# Design review: a nanobody against a Cytophagales DUF3303 protein

The target is a DUF3303 domain-containing protein from Cytophagales, and the sequence used may be one domain of it.

Target sequence: MDLHTFKQLHQTEQGIRLAQAGHHLADRAEHGCRLQLFAFGDFYAEVWRLVGEERVLFINPFQNPAQLQPWLEAVQLPGEWA

Starting nanobody: EVQLVESGGGLVQPGGSLTLSCAASGSISSIILLAWYRQAPGKKRELVAGIINGEETVYMDSVKGRFTISRDNAKNSVYLQMNSLRAEDTAVYYCAALETDDDSELTWYWGQGTLVTVSS

Predicted structure:
Amino acid sequence: MDLHTFKQLHQTEQGIRLAQAGHHLADRAEHGCRLQLFAFGDFYAEVWRLVGEERVLFINPFQNPAQLQPWLEAVQLPGEWA
Amino acid sequence: EVQLVESGGGLVQPGGSLTLSCAASGSISSIILLAWYRQAPGKKRELVAGIINGEETVYMDSVKGRFTISRDNAKNSVYLQMNSLRAEDTAVYYCAALETDDDSELTWYWGQGTLVTVSS
Repeated sequence: MDLHTFKQLHQTEQGIRLAQAGHHLADRAEHGCRLQLFAFGDFYAEVWRLVGEERVLFINPFQNPAQLQPWLEAVQLPGEWA
Repeated sequence: EVQLVESGGGLVQPGGSLTLSCAASGSISSIILLAWYRQAPGKKRELVAGIINGEETVYMDSVKGRFTISRDNAKNSVYLQMNSLRAEDTAVYYCAALETDDDSELTWYWGQGTLVTVSS
């Protein structure tokens, strides 16, 4: 499934697809939200939730590697990856 | 480019009411979250209430039943009706917007804040 097709799914279906076939990469927090980053096929998806709630606010799929910058800044230096 | 301007803060007695207003100006492509945050002295900024995708509302537990968030689409404005105010509601209140563009890039916009003081 490509990015364009994924963007056309309802949010509930997006979440199901990420839970079944997504690869969880990282967690971070932003302004009272908890974010999870997934790899899915040849693109990424951010799942946004309010802290303390299980409900998904929205899912932000993207391919542009510039959008990984906040995730790279949130991660400790490469000792964990080397 | 979005600018947010809050108004309506002030001094009020416990049990009183205030309405905060936030006017958005500039170009808005798509707004995922319109929200009120607050920050009391020495505390972290916290989400008070929000409108998700223009439809669903959320509230922090301590304000449920006392505060109501609403939106006027024609005026591009969001409001926070605060009733039954308590001393612990004293804070600077910030209007915030989370916008996405056609490339799924996300941008936060913040107002400068409006002070609410609840004091007997």

The site centers on the target's strands, where hydrophobic W48, L50, L57 and F58 lie among polar E30, E46 and N60. Target loops contribute H31, E53 and R55, and helices add K7, Q11 and Q67.

All structures and binding effects described here are computed, not measured. Numbering is sequential along each chain and follows no antibody scheme. Each mutant is built on and compared with the working design, the best variant up to that point.

## 1. D102E

Binder D102, in CDR3, only grazes target K7. For binding to the target, D102E is predicted to be inconsequential. The longer glutamate has the same marginal contact, which suggests that extra reach does not produce a useful charge pair here. The starting nanobody remains the working design.

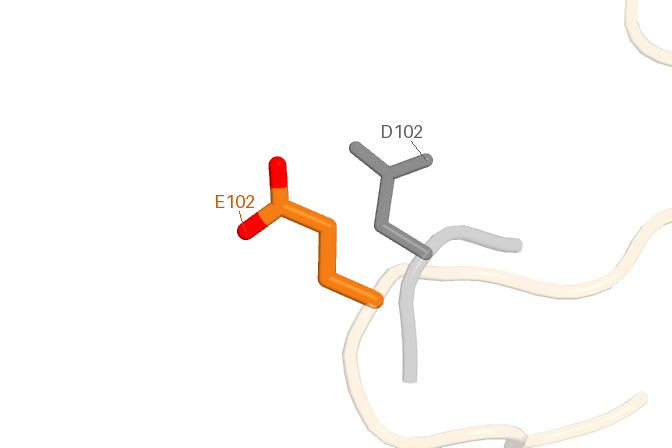
Close-up of D102E, with the old side chain gray and the new one orange; target residues, blue in other close-ups, are too distant to be drawn. Dashes in these pictures mark polar contacts in a single prediction; the text follows the consensus of the predictions, so the two can differ.

## 2. T100E/S104W

In CDR3, T100 lies at the edge of contact with target N60. Binder S104 hydrogen-bonds to target K7 and the P61 backbone, and through its own backbone to target N60 and Q67. Probably, T100E/S104W leaves the binder holding the target far less tightly, and it is dropped. No reliable bound structure emerges. Tryptophan may crowd the polar network, or glutamate may suit its surroundings poorly, but the two effects cannot be separated.

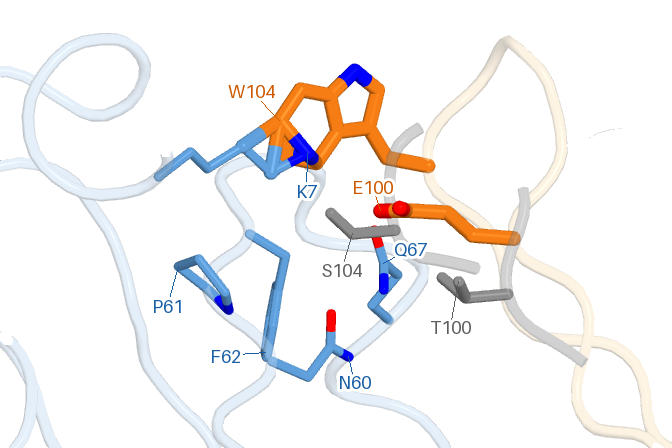
T100E and S104W with target K7, N60, P61, F62 and Q67.

## 3. L106H

CDR3 residue L106 rests against target W48 and N60. All told, the L106H variant is expected to bind the target about as well, and leucine stays. Histidine keeps the W48 contact and trades N60 for packing and a hydrogen bond with target E30. That bond may just offset the cost of burying a more polar side chain.

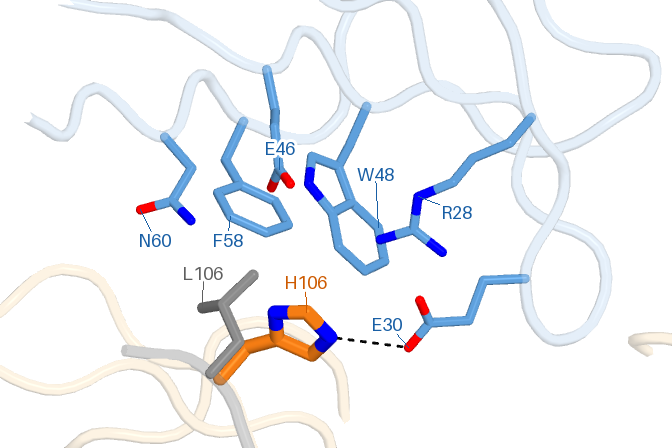
L106H among target R28, E30, E46, W48, F58 and N60.

## 4. I52V/E105I

I52 in CDR2 contacts target L57, while E105 in CDR3 lies against target Q67. I52V/E105I yields a binder that is modelled to grip the target more firmly, and it becomes the working design. Both new residues keep the same partners, so the contacts do not explain the gain. Isoleucine may be easier to bury than a glutamate that has no salt bridge to the target, although neither substitution is tested alone.

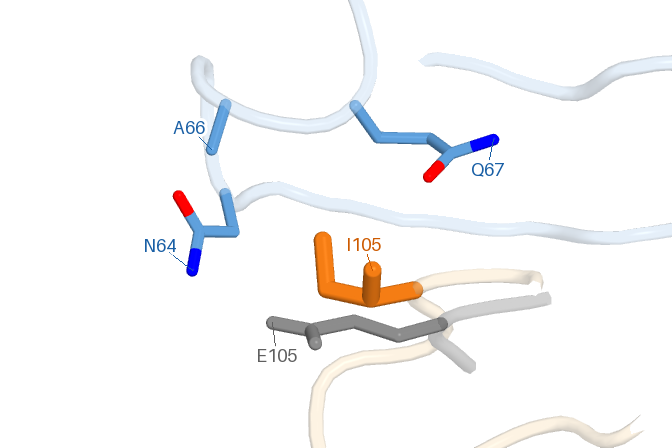
E105I beside target N64, A66 and Q67.

## 5. L98V/W108F

In CDR3, L98 sits against target W48 and F58. Binder W108 packs against target H31 and W48 and hydrogen-bonds to E30. With L98V/W108F engineered in, the target is predicted to find the binder an essentially unchanged partner, and the pair is not kept.

Phenylalanine preserves both ring contacts without the hydrogen bond, while valine only brushes target F58. Elsewhere, binder L33 meets target F58, binder V58 shifts from target L50 to R55, and the backbone of binder T57 bonds to that arginine. These adjustments may compensate for the smaller side chains.

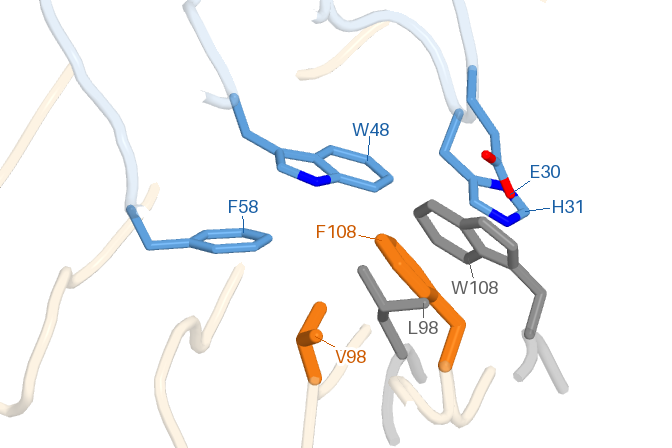
L98V and W108F with target E30, H31, W48 and F58.

## 6. E56Q/W108E

E56 in CDR2 forms a salt bridge with target R55, and binder W108 engages target E30, H31 and W48. For E56Q/W108E, computed affinity is far lower than that of the working design, which stands. The mutant cannot be placed on the target with confidence. Glutamate at 108 removes an aromatic surface and could repel target E30, while glutamine at 56 gives up the charge pair. Either could contribute.

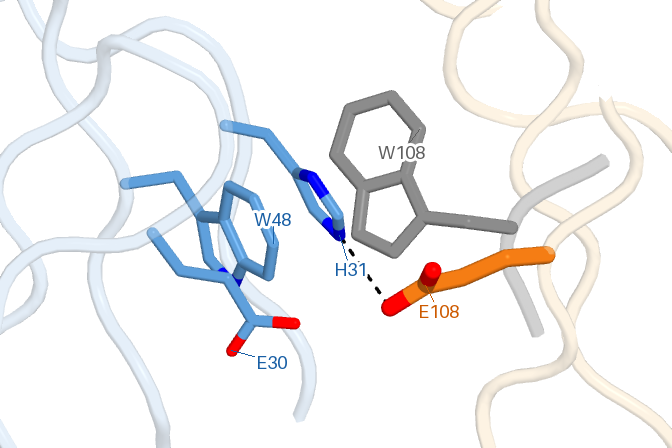
W108E with target E30, H31 and W48.

## 7. S104R/L106Q

Binder S104 now bonds to target N60 and the P61 backbone and touches F62, while binder L106 covers target W48 and N60. For binding to the target, S104R/L106Q is predicted to be very harmful, and it is set aside. There is no dependable model of the complex to inspect. Two long, polar side chains may be hard to accommodate where CDR3 meets the target's strands.

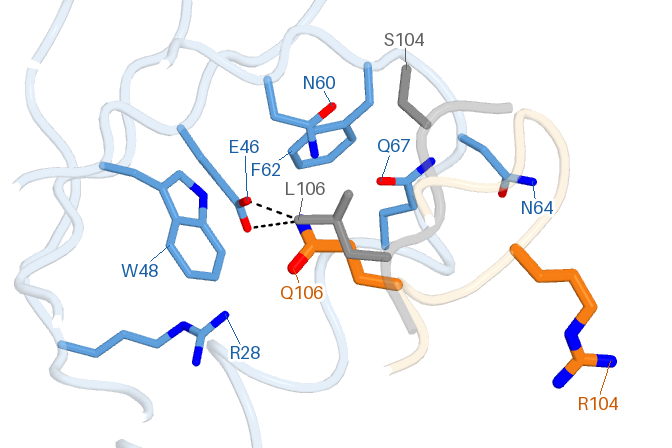
S104R and L106Q near target E46, W48, N60, F62 and Q67.

## 8. T100R

Binder T100 makes only glancing contact with target N60. By prediction, T100R leaves the nanobody binding the target more tightly, and it joins the working design. Arginine hydrogen-bonds to target N60 and the backbone of I59. Its length and hydrogen-bond donors probably let it engage groups that threonine can scarcely reach.

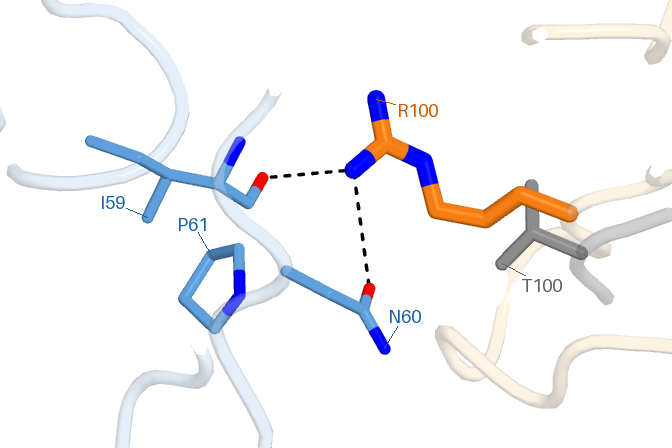
T100R with target I59, N60 and P61.

## 9. L106K

Binder L106 lies across target W48 and N60. All told, the L106K variant is modelled to bind more weakly, so leucine is retained. Lysine still touches W48 and gains a salt bridge with target E46, but loses the N60 contact. The new charge pair apparently fails to repay the loss of leucine's packing and the cost of taking a charge out of water.

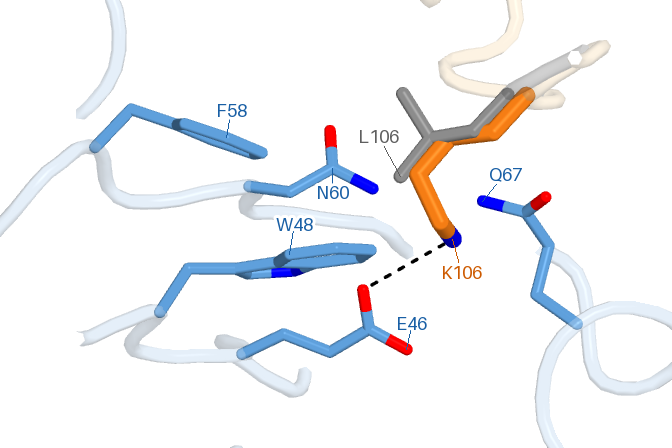
L106K with target E46, W48, F58, N60 and Q67.

## 10. E56Y/L106N

Binder E56 pairs with target R55, and binder L106 contacts target W48 and N60. E56Y/L106N yields a binder expected to grip less firmly than the working design, and it is not adopted. Tyrosine lies against R55 without the salt bridge, and asparagine touches target W48 and F58. Among other shifts, binder W108 loses target W48 and binder V58 loses target L57. The missing charge pair, poorer hydrophobic packing or both may be responsible.

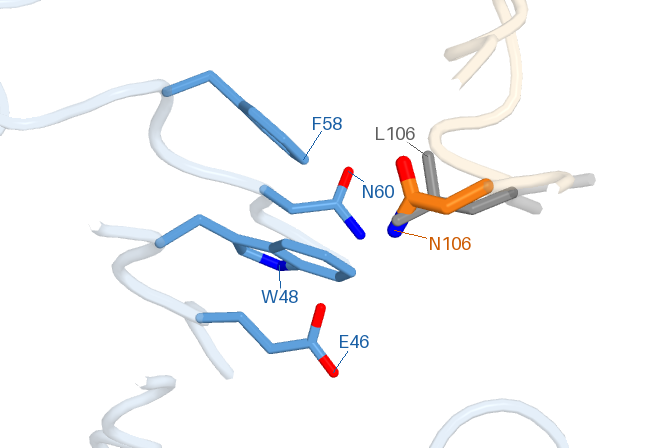
L106N with target E46, W48, F58 and N60.

## 11. V58M/L98F

V58 in CDR2 touches target L57, and L98 in CDR3 meets target W48 and F58. If V58M/L98F is introduced, the target is predicted to find the binder a far looser partner, so neither substitution is kept. The old contacts persist, methionine adds target R55, and binder L106 reaches target F58. The contacts therefore do not account for the loss, though the larger side chains may fit with some strain.

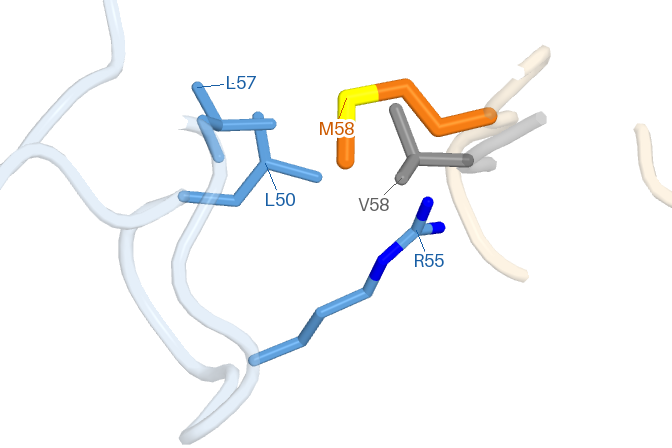
V58M beside target L50, R55 and L57.

## 12. W108L

Binder W108 hydrogen-bonds to target E30 and lies against H31 and W48. The predicted affinity of variant W108L is far lower, and tryptophan stays. Leucine retains only H31, and binder framework residue W110 loses its own contact with that histidine. Since phenylalanine is tolerated in mutant 5, albeit alongside L98V, an aromatic face probably matters more here than the hydrogen bond.

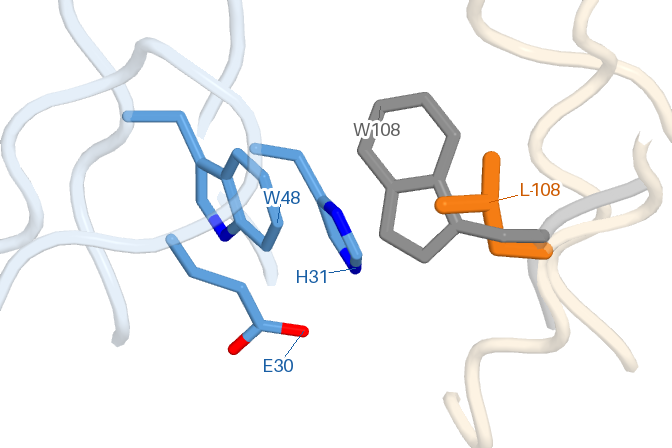
W108L with target E30, H31 and W48.

## 13. L98F

Binder L98, which contacts target W48 and F58, now changes alone. For binding to the target, L98F is computed to be harmful, and it is discarded. Phenylalanine keeps both partners, but binder W108 separates from target W48 and binder V58 from target L57, suggesting that the ring displaces other packing. The loss is smaller than in mutant 11, so V58M probably adds a penalty in that pairing.

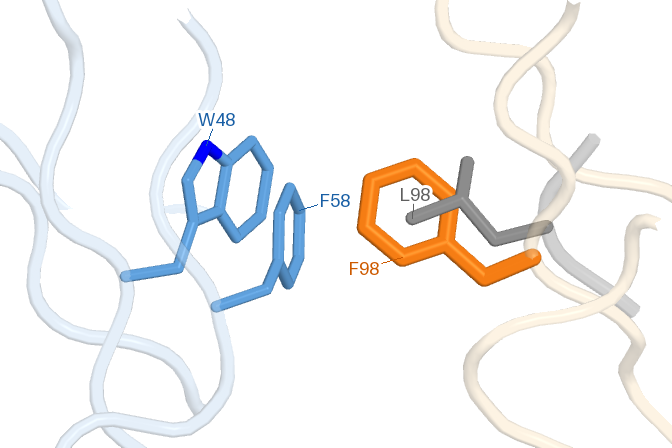
L98F against target W48 and F58.

## 14. N53Q/Y59T

Both CDR2 residues are peripheral: N53 skims target Q11, and Y59 skims target L50 and E53. N53Q/Y59T is expected to leave the binder attached about as tightly, and the working design is unchanged. Glutamine gains a hydrogen bond to Q11, while threonine has no consistent target contact. A bond at the rim may be worth little in competition with water, or the two changes may cancel.

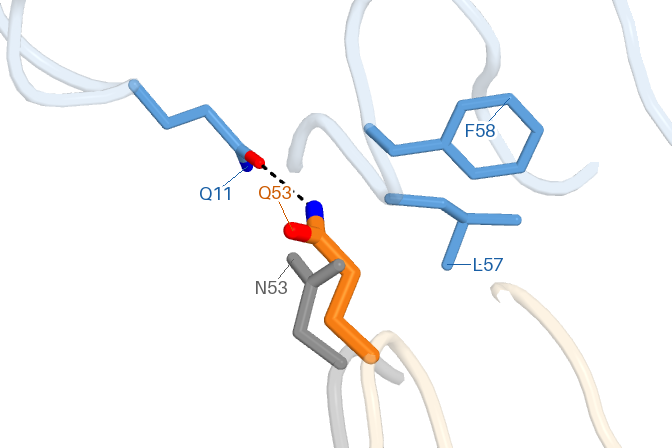
N53Q with target Q11, L57 and F58.

## 15. S104R/L106Y

Binder S104 bonds to target N60, Q67 and the P61 backbone, and binder L106 rests on target W48 and N60. All told, the S104R/L106Y variant is predicted to bind far more weakly, and it is rejected. Its bound arrangement is too uncertain to read. The shared arginine makes S104R a suspect both here and in mutant 7, but each also replaces L106, so the cause is unresolved.

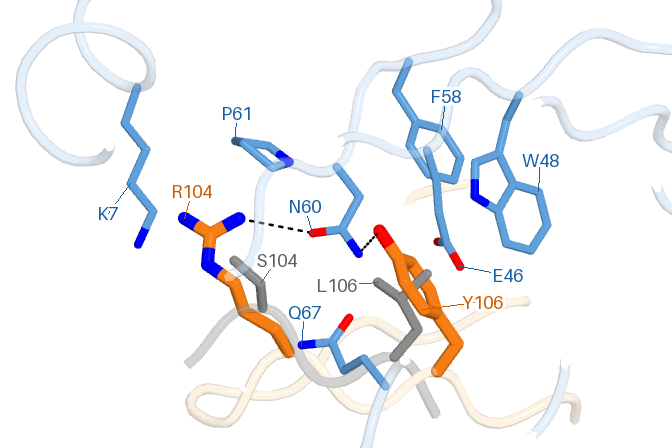
S104R and L106Y with target K7, W48, F58, N60, P61 and Q67.

## 16. V58F/S104H

Binder V58 contacts target L57, and binder S104 holds its hydrogen bonds to target N60, P61 and Q67. V58F/S104H yields a binder with a firmer predicted grip, and both substitutions are carried forward.

Phenylalanine spans target L50 and L57, while binder framework residue L47 loses contact with L50. Histidine preserves the hydrogen bonds, adds another to target N60, and packs against target K7 and P61. Fuller coverage of either patch could explain the gain.

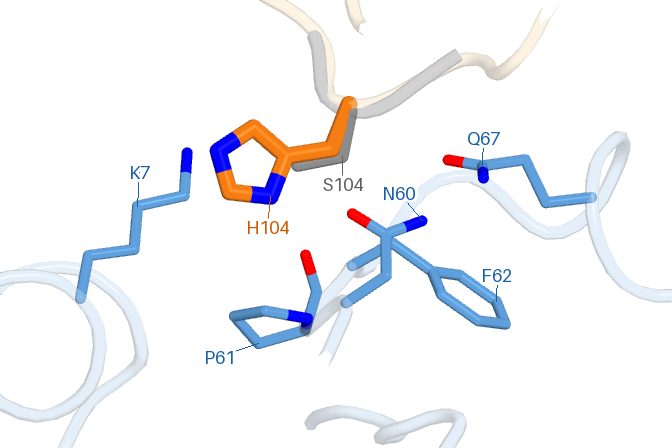
S104H with target K7, N60, P61, F62 and Q67.

## 17. D103L/H104N

In CDR3, D103 hardly reaches target Q67, whereas H104 packs against target K7 and P61 and bonds to N60, P61 and Q67. With D103L/H104N built in, the target is expected to find the binder much the same partner, and the working design stands. Leucine remains marginal. Asparagine keeps the bonds involving either backbone but loses histidine's packing and extra N60 bond. Those extras may be dispensable, unless D103L compensates for them.

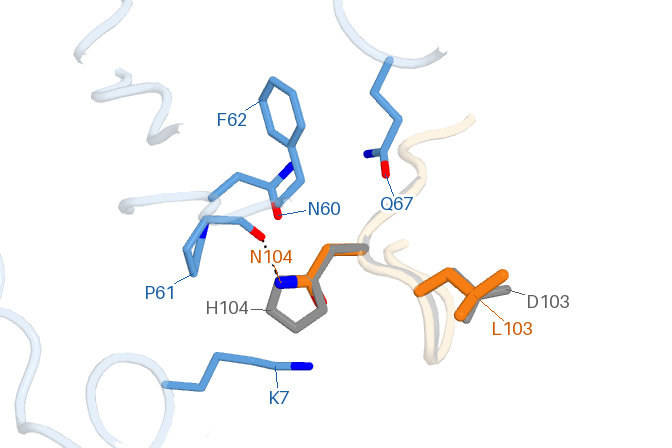
D103L and H104N with target K7, N60, P61, F62 and Q67.

## The resulting design

The best variant in the series is mutant 16, which carries I52V/V58F/T100R/S104H/E105I relative to the start. It is predicted to bind far better than the starting nanobody, and its interface is modelled with confidence.

Final sequence: EVQLVESGGGLVQPGGSLTLSCAASGSISSIILLAWYRQAPGKKRELVAGIVNGEETFYMDSVKGRFTISRDNAKNSVYLQMNSLRAEDTAVYYCAALERDDDHILTWYWGQGTLVTVSS

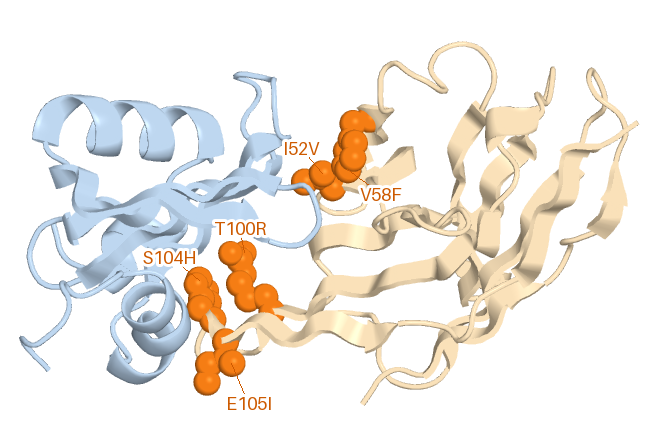
The whole final complex, with the target pale blue, the binder pale orange and the side chains that differ from the start as orange spheres.

## What this target wants from a binder

The predictions favor well-fitted CDR3 packing around target W48 and F58. Binder position 108 does best with an aromatic ring against target H31 and W48, with framework Y37 and W110 also meeting H31. Leucine suits binder 98, where valine is tolerated alongside W108F but phenylalanine is unfavorable. Leucine or histidine suits binder 106.

Along target I59 to P61, the predictions favor hydrogen bonding. Arginine at binder 100 is the only substitution with a benefit shown in isolation. At binder 104, serine, histidine and asparagine all preserve the backbone bonds. Hydrophobic V52 and F58 on the binder cover target L57, and binder I105 lies against target Q67, although each is favored only as part of a pair.

The computed results argue against leucine or glutamate at binder 108 and lysine at 106. With less certainty, because the substitutions come in pairs, they also disfavor tryptophan or arginine at 104, methionine at 58 and removing the acid at 56. An added contact is not enough by itself: a new salt bridge or a larger ring can accompany weaker predicted binding when existing packing is lost.